The target is Niban-like protein 1 from Perciformes: MEGLLPELRELISPRLKGKLHERQRNWMLISDAVYSLVQGQCQAQYQVVVQKCEAACSSLEASIRCDMDQIISSKEHVSNKIREQ

The starting minibinder is: DEELKEILKLIKEIKVDINDLEKKIVEKAEEALEKGDIDKAINIILNSYVKLLEIIREMPDIIKAIKKGSPLSEILKKVKELKKKIEKVMDRLN

Co-folded model of the target and the binder:
């Protein structure tokens, strides 16, 4: 049982911290894109700004879902081992 | 004009809040792990990440309203709702 706790700690602490920089960059891209579109300063590049924003949203969603799925799977694996013992 | 200034101010505030949001989620989950409460740590992450996914989906809706030329009052309403959602996640972490 003690061997399974380090796996959960690894998923929660270093794994998620390792992804924070990339996800924060995507959040900043989205926020900057919305700001620029509201301000109207990107009319000549409107489609490029929208496409970059959509890509950042998709990347964030996929990344967050992946980590959620891994945490749920690890929790179920630990729970099954406890129940079998 | 005043609505535009308020929208831009709120977007800047959202940028600050959301930039720190996942960091705070991870920190609170780590605090629970340090106390040995694994269930709490997992619940903090999963419940908060469901809300992040909701926040992500709000951004395309704001962009669509801008693209179709919606009045600034409609865009302001959507931005205010987004800020409230972010604040709720932050409040639950405290």
């Amino acid at each position: 049982m003690e061997g399974l706790l380090p796996e959960l700690r690894e998923l929660i602490s270093p794994r998620l911290k390792g992804k924070l920089h990339e996800r924060q960059r995507n959040w900043m891209l989205i926020s900057d894109a919305v700001y620029s579109l509201v301000q109207g300063q990107c009319q000549a590049q409107y489609q490029v700004v929208v496409q970059k924003c959509e890509a950042a949203c998709s990347s964030l969603e996929a990344s967050i879902r992946c980590d959620m799925d891994q945490i749920i799977s690890s929790k179920e694996h630990v729970s099954n081992k406890i129940r079998e013992q | 004009d005043e609505e535009l200034k308020e929208i831009l101010k709120l977007i800047k505030e959202i940028k600050v809040d959301i930039n720190d949001l996942e960091k705070k989620i991870v920190e609170k989950a780590e605090e629970a792990l340090e106390k040995g409460d694994i269930d709490k740590a997992i619940n903090i992450i999963l419940n908060s990440y469901v809300k992040l996914l909701e926040i992500i989906r709000e951004m395309p809706d704001i962009i669509k309203a801008i693209k179709k030329g919606s009045p600034l009052s409609e865009i302001l309403k959507k931005v205010k709702e987004l800020k409230k959602k972010i604040e709720k996640v932050m409040d639950r972490l405290n």

All structures and effects described here come from a prediction model rather than from measurement, and may not reflect real binding.

## Mutant 1

Q: With the starting binder as our reference, is binding preserved after the substitutions E22M and E34M?

A: Preserved and greatly improved, the model predicts. In the binder's first helix, E22 lies against target L20 and forms a salt bridge with target R23. M22 gives up that bridge but nestles among target R23, Q24, W27 and L60, where a flexible, nonpolar chain plausibly fits better. Position 34 makes no lasting contact either way, so M22 is the likelier cause, though it is not tested alone. This mutant becomes the reference.

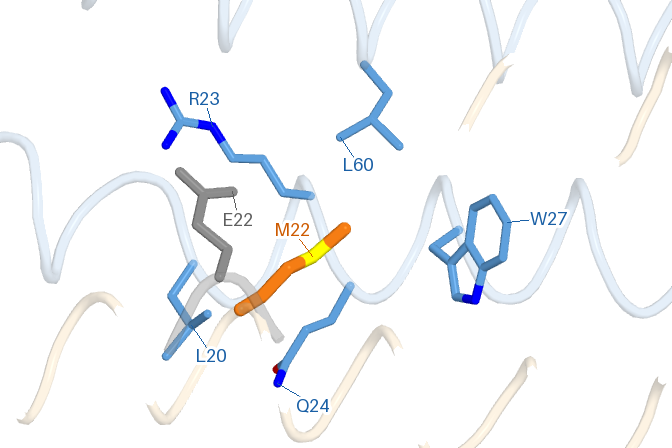
E22M beside target L20, R23, Q24, W27 and L60, with the old side chain in gray, the new one in orange and target residues in blue. In every panel, a dashed line is a polar contact in that particular model; a bond that most other predictions lack is treated as absent in the text.

## Mutant 2

Q: Which label suits I14V with L53I: beneficial, detrimental or neutral?

A: Neutral, by prediction. V14 rests against target W27, which I14 only grazes. In the binder's second helix, I53 keeps the leucine's contacts with target E61 and I64 and adds R65. Both substitutions preserve hydrophobic character, and neither is kept.

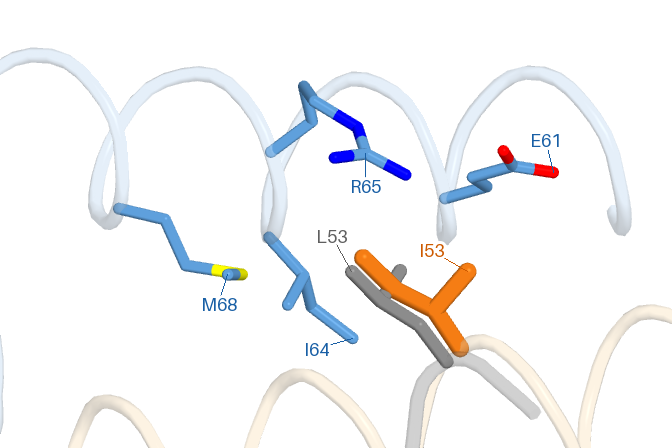
L53I with target E61, I64, R65 and M68.

## Mutant 3

Q: What do N19L and I55A do to binding?

A: They leave predicted binding about unchanged. L19 retains the backbone hydrogen bond to target Q24 and extends over target W27 and M28, natural partners for leucine. Position 55 has no persistent contact before or after. The added contacts bring no net gain, so the reference stands.

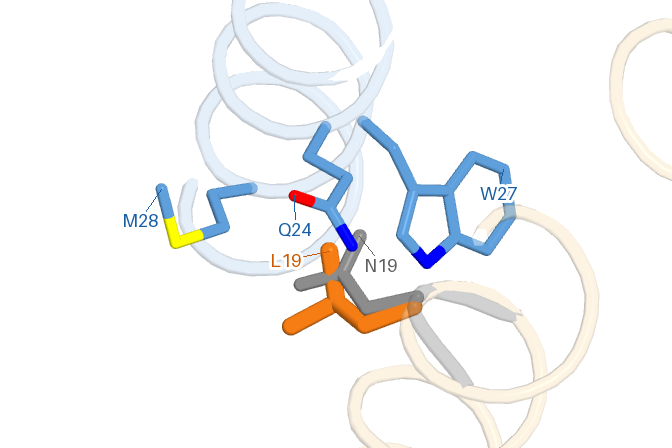
N19L with target Q24, W27 and M28.

## Mutant 4

Q: Could M22S with L33F boost affinity?

A: No, the model expects weaker binding. Serine is too short to fill the methionine's place and only brushes target L20, Q24 and W27. The binder's backbone hydrogen bonds to target Q24 and W27 also disappear. F33 stays on target I12 while trading S13 for R9. The emptied space at position 22 is a plausible cause, but F33 may contribute. Both are discarded.

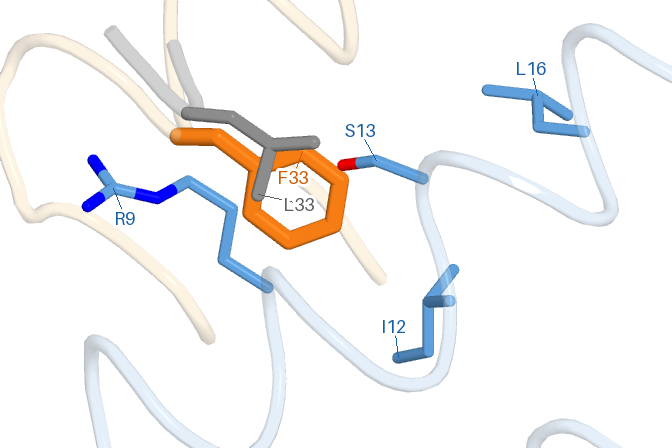
L33F with target R9, I12, S13 and L16.

## Mutant 5

Q: Where does the mutant with N19L and L53I stand relative to the reference?

A: Ahead of it in predicted binding. L19 again covers target Q24, W27 and M28, and I53 again reaches target R65 as well as E61 and I64. Each appeared earlier in a neutral pair, so perhaps their small benefits add up, or their former partners offset them. Both enter the new reference.

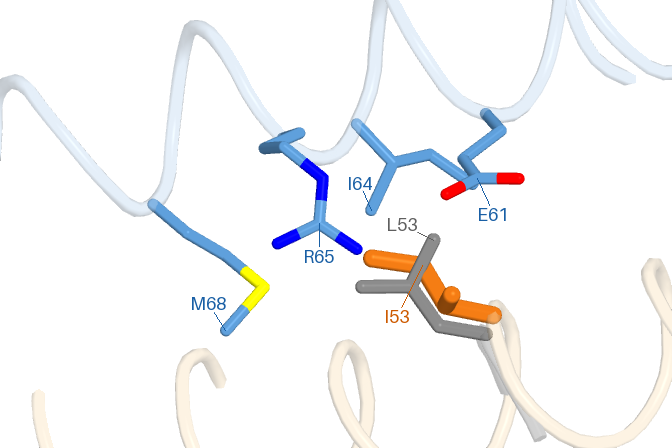
L53I among target E61, I64, R65 and M68.

## Mutant 6

Q: Is binding preserved with M34E, V50A and L72N?

A: Preserved and improved, according to the model. Position 34, now glutamate again, and position 72 in the binder's third helix have no stable contact with the target. The binder's A50, like its V50, only skims target M68. The contacts do not explain the gain, but they suggest that M34 was dispensable. All three substitutions are carried forward.

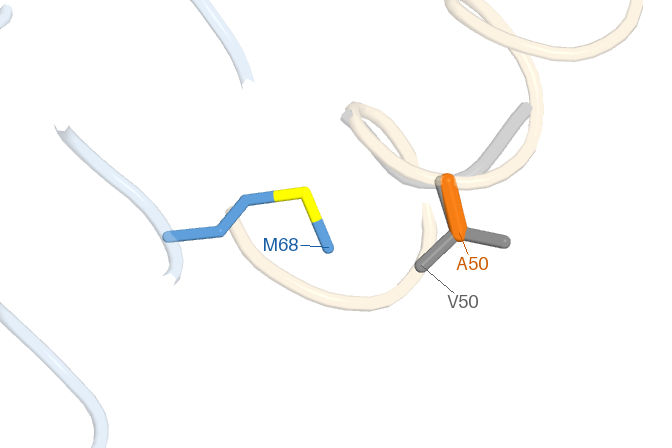
V50A next to target M68.

## Mutant 7

Q: Is L4I with L46R beneficial, detrimental or neutral?

A: Detrimental, in the prediction. The binder's L46 sits on a hydrophobic patch formed by target M68, I71 and I72. R46 holds only I72 and brings its positive charge near target K75, a likely repulsion. Meanwhile I4 loosens the leucine's hold on target V38. Either could hurt, and neither is kept.

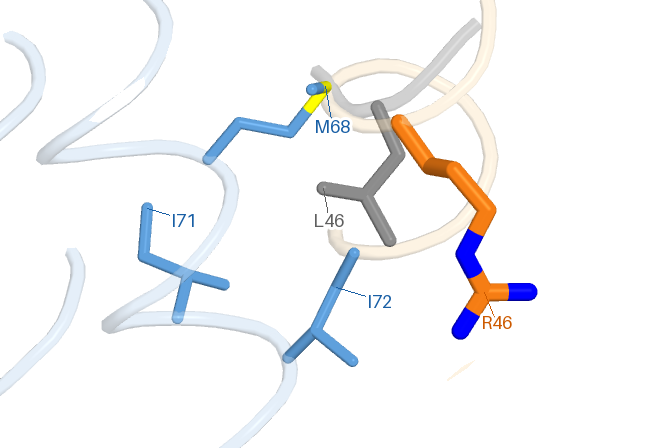
L46R with target M68, I71 and I72.

## Mutant 8

Q: How do Y49F and I75L affect binding?

A: Computed binding hardly moves. Removing the tyrosine's hydroxyl costs a hydrogen bond to target R23, but the ring stays on target I64 and M68 and gains L16. The ring seems to matter more than the hydroxyl here. Binder position 75 makes no regular contact, and the reference is unchanged.

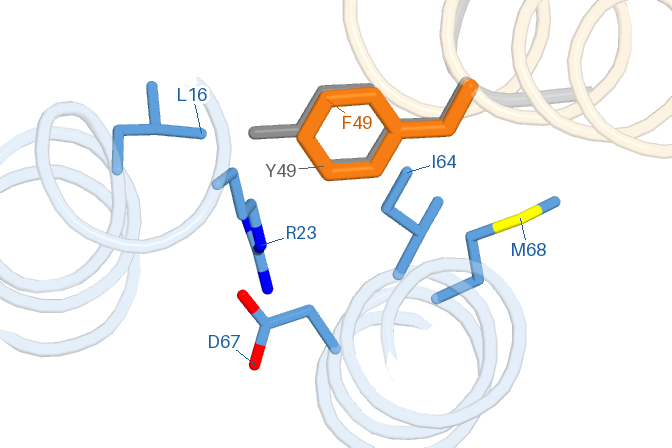
Y49F with target L16, R23, I64, D67 and M68.

## Mutant 9

Q: Could K23S with Y49F strengthen binding?

A: No, predicted binding stays level. The binder's K23 only grazes target L20 and Q24, whereas S23 forms a hydrogen bond to Q24. F49 again trades the bond to target R23 for contact with target L16. These exchanges may balance, or each may matter little. We keep the reference.

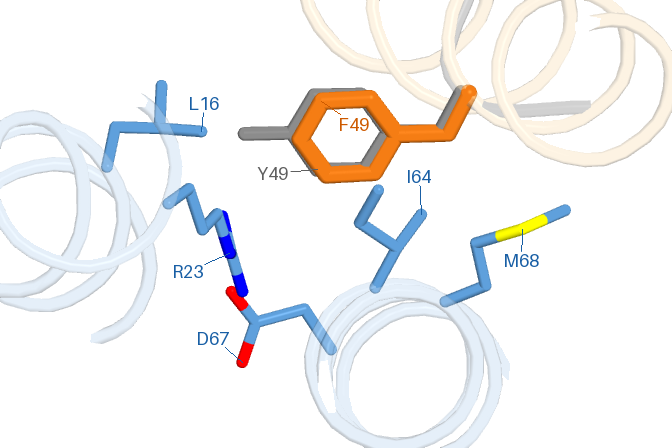
Y49F beside target L16, R23, I64, D67 and M68.

## Mutant 10

Q: Where does I14V with Y49F stand against the reference?

A: Level with it, the model predicts. V14 settles against target W27, and F49 lies on target L16, I64 and M68 without the hydrogen bond. Both conservative substitutions again appear tolerated, and neither is adopted.

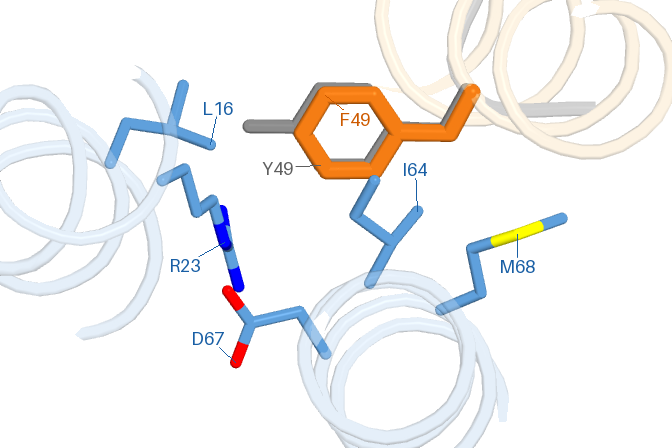
Y49F among target L16, R23, I64, D67 and M68.

## Mutant 11

Q: Does binding survive I38V with I56N?

A: Yes, it is predicted to be essentially preserved. Early in the binder's second helix, V38 keeps target L5 and exchanges L8 for M1. N56 loses the isoleucine's contact with target W27 but stays by C57 and L60. Its amide forms a hydrogen bond to the C57 backbone, which may compensate. The reference remains.

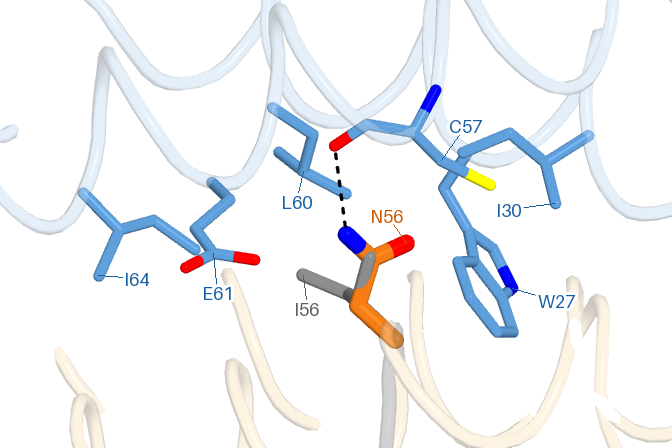
I56N with target W27, I30, C57, L60, E61 and I64.

## Mutant 12

Q: Which label fits K23S, Y49F and I56N together: beneficial, detrimental or neutral?

A: Strongly detrimental, by prediction. The binder shifts position on the target. S23 and N56 have no lasting partners, and F49 leaves target I64 and M68 to graze L5. Each substitution was tolerated in other company, so weakening the anchors at 49 and 56 together may be more than the interface can absorb. The mutant is dropped.

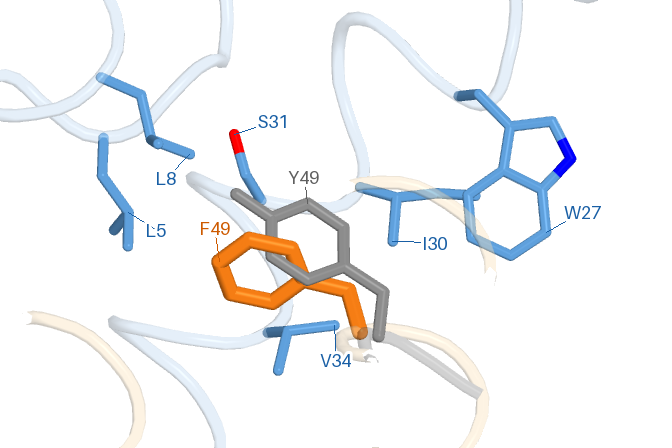
Y49F with target L5, L8, W27, I30, S31 and V34, the old binder laid onto the new pose.

## Mutant 13

Q: What do K12N and A29L do to binding?

A: They are expected to impair it. N12 still touches target Y35, and L29 adds target I12 to the alanine's contact with L16. However, the binder's I42 loses target I12 and I71, and its L46 loses target M68. Leucine may displace the second helix, although the shorter side chain at 12 could also be responsible. Neither is retained.

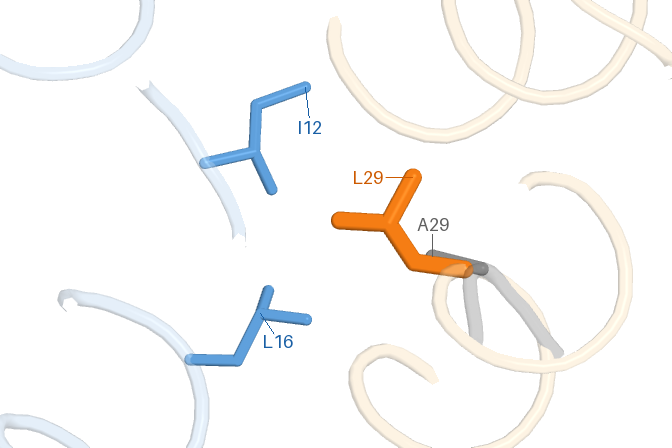
A29L with target I12 and L16.

## Mutant 14

Q: Could E30R with I66K raise affinity?

A: No, predicted binding is far poorer, and the model cannot place the binder with confidence. In the reference, E30 forms a salt bridge with target K17, and I66 rests on target L37 and V38. Arginine would face a like charge, and lysine would put a charge on a hydrophobic patch. With no reliable structure, these remain inferences. Both are rejected.

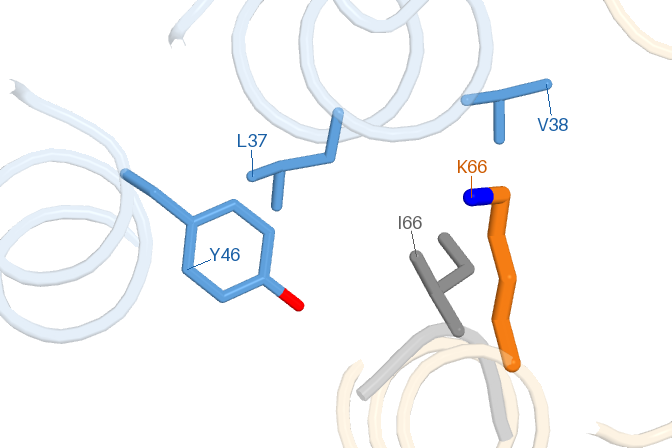
I66K with target L37, V38 and Y46, the mutant laid onto the earlier design's pose.

## Mutant 15

Q: Where do D1S, I38V and I56N leave us relative to the reference?

A: Level in predicted binding. The binder's first residue has no settled contact, and V38 keeps target L5 and L8. N56 again bonds to the backbone of target C57 and touches L60 while losing W27. With Y49 present, asparagine is once more tolerated, but the reference stays.

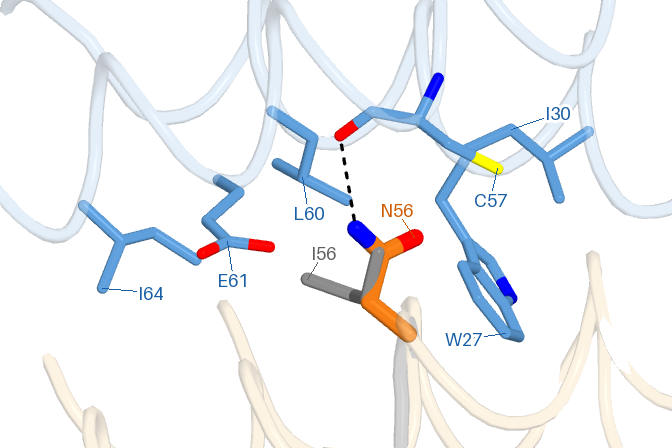
I56N beside target W27, I30, C57, L60, E61 and I64.

## Mutant 16

Q: Is binding preserved with K15W and I53L?

A: No, the model has it sharply reduced. W15 keeps the backbone hydrogen bond to target W27 and the contacts with M28 and S31, but cannot replace the lysine's salt bridge to target D32. L53 gives up target R65. Since earlier references carried L53, the lost charge pair is the stronger suspect. Neither is kept.

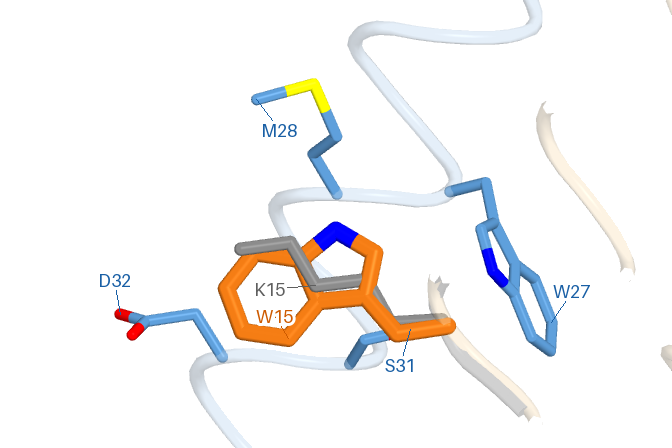
K15W with target W27, M28, S31 and D32.

## Mutant 17

Q: Is I11V with K15V beneficial, detrimental or neutral?

A: Strongly detrimental, the model predicts. V11 stays on target Y35 but trades V38 for V34. V15 loses target M28 and the salt bridge to target D32. Large and small uncharged replacements have now both accompanied steep drops, which points to the lysine's charge, although neither was tested alone. The reference holds.

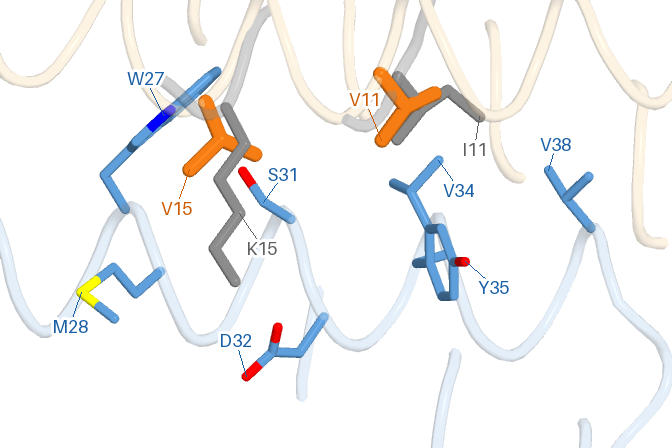
K15V and I11V with target W27, M28, S31, D32, V34, Y35 and V38.

## Mutant 18

Q: How do I7K and A29H affect binding?

A: They enhance predicted binding. K7 still lies against target V38, presumably through its hydrocarbon stem. H29 keeps target L16 and adds contact and a hydrogen bond with target S13, something neither alanine nor leucine can offer through its side chain. That is an attractive explanation, but K7 may share the credit. This mutant becomes the reference.

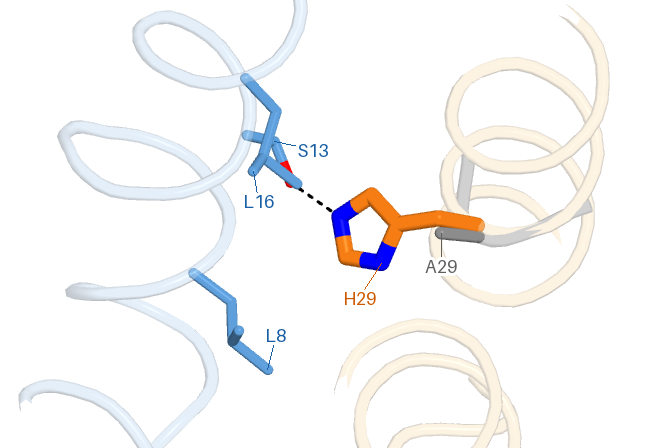
A29H with target L8, S13 and L16.

## Mutant 19

Q: Could I18L with I53V boost affinity?

A: No, the prediction is much worse and yields no trustworthy placement of the binder. In the reference, I18 rests on target W27, and I53 spans target E61, I64 and R65. Leucine changes the branching and valine shortens the reach, so shape may matter closely at either site, but there are no contacts to check. Both are discarded.

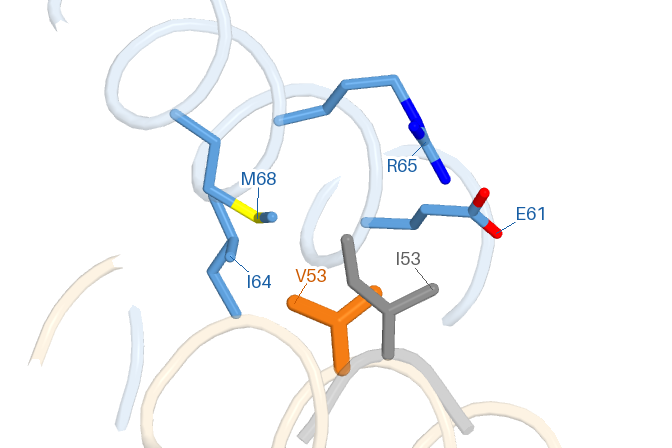
I53V with target E61, I64, R65 and M68, the mutant laid onto the earlier design's pose.

## What the predictions favor

The best design is mutant 18, which carries I7K, N19L, M22 in place of E22, A29H, V50A, L53I and L72N. Its modelled interface is confident, and its predicted binding is far better than that of the starting binder.

Its sequence is: DEELKEKLKLIKEIKVDILDLMKKIVEKHEEALEKGDIDKAINIILNSYAKLIEIIREMPDIIKAIKKGSPNSEILKKVKELKKKIEKVMDRLN

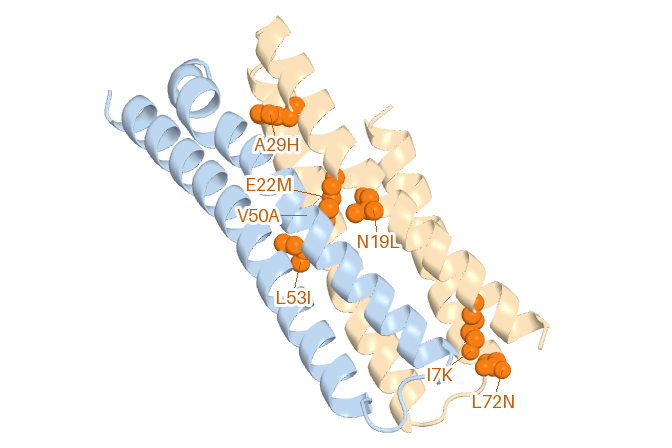
The whole final complex, with the target in pale blue, the binder in pale orange and the side chains that differ from the start as orange spheres.

The predictions favor a broad hydrophobic face across the binder's first two helices. Around target W27, that means I18, L19, M22 and I56. Along target I64, M68, I71 and I72, it means L46, an aromatic ring at 49, and I53. Around target Y35, L37 and V38, the binder's L4, L8, I11 and I66 supply nonpolar cover.

Polar side chains are favored where they have a partner: K15 for target D32, H29 for target S13, and the Y49 hydroxyl, though expendable, for target R23.

Because the substitutions came in groups, the warnings are inferences. The predictions argue against removing the charge at binder position 15, shrinking M22, placing positive charges at 30, 46 or 66, and reshaping I18 and I53 together. They also caution against assuming that tolerated substitutions remain tolerated in combination, as K23S, Y49F and I56N show.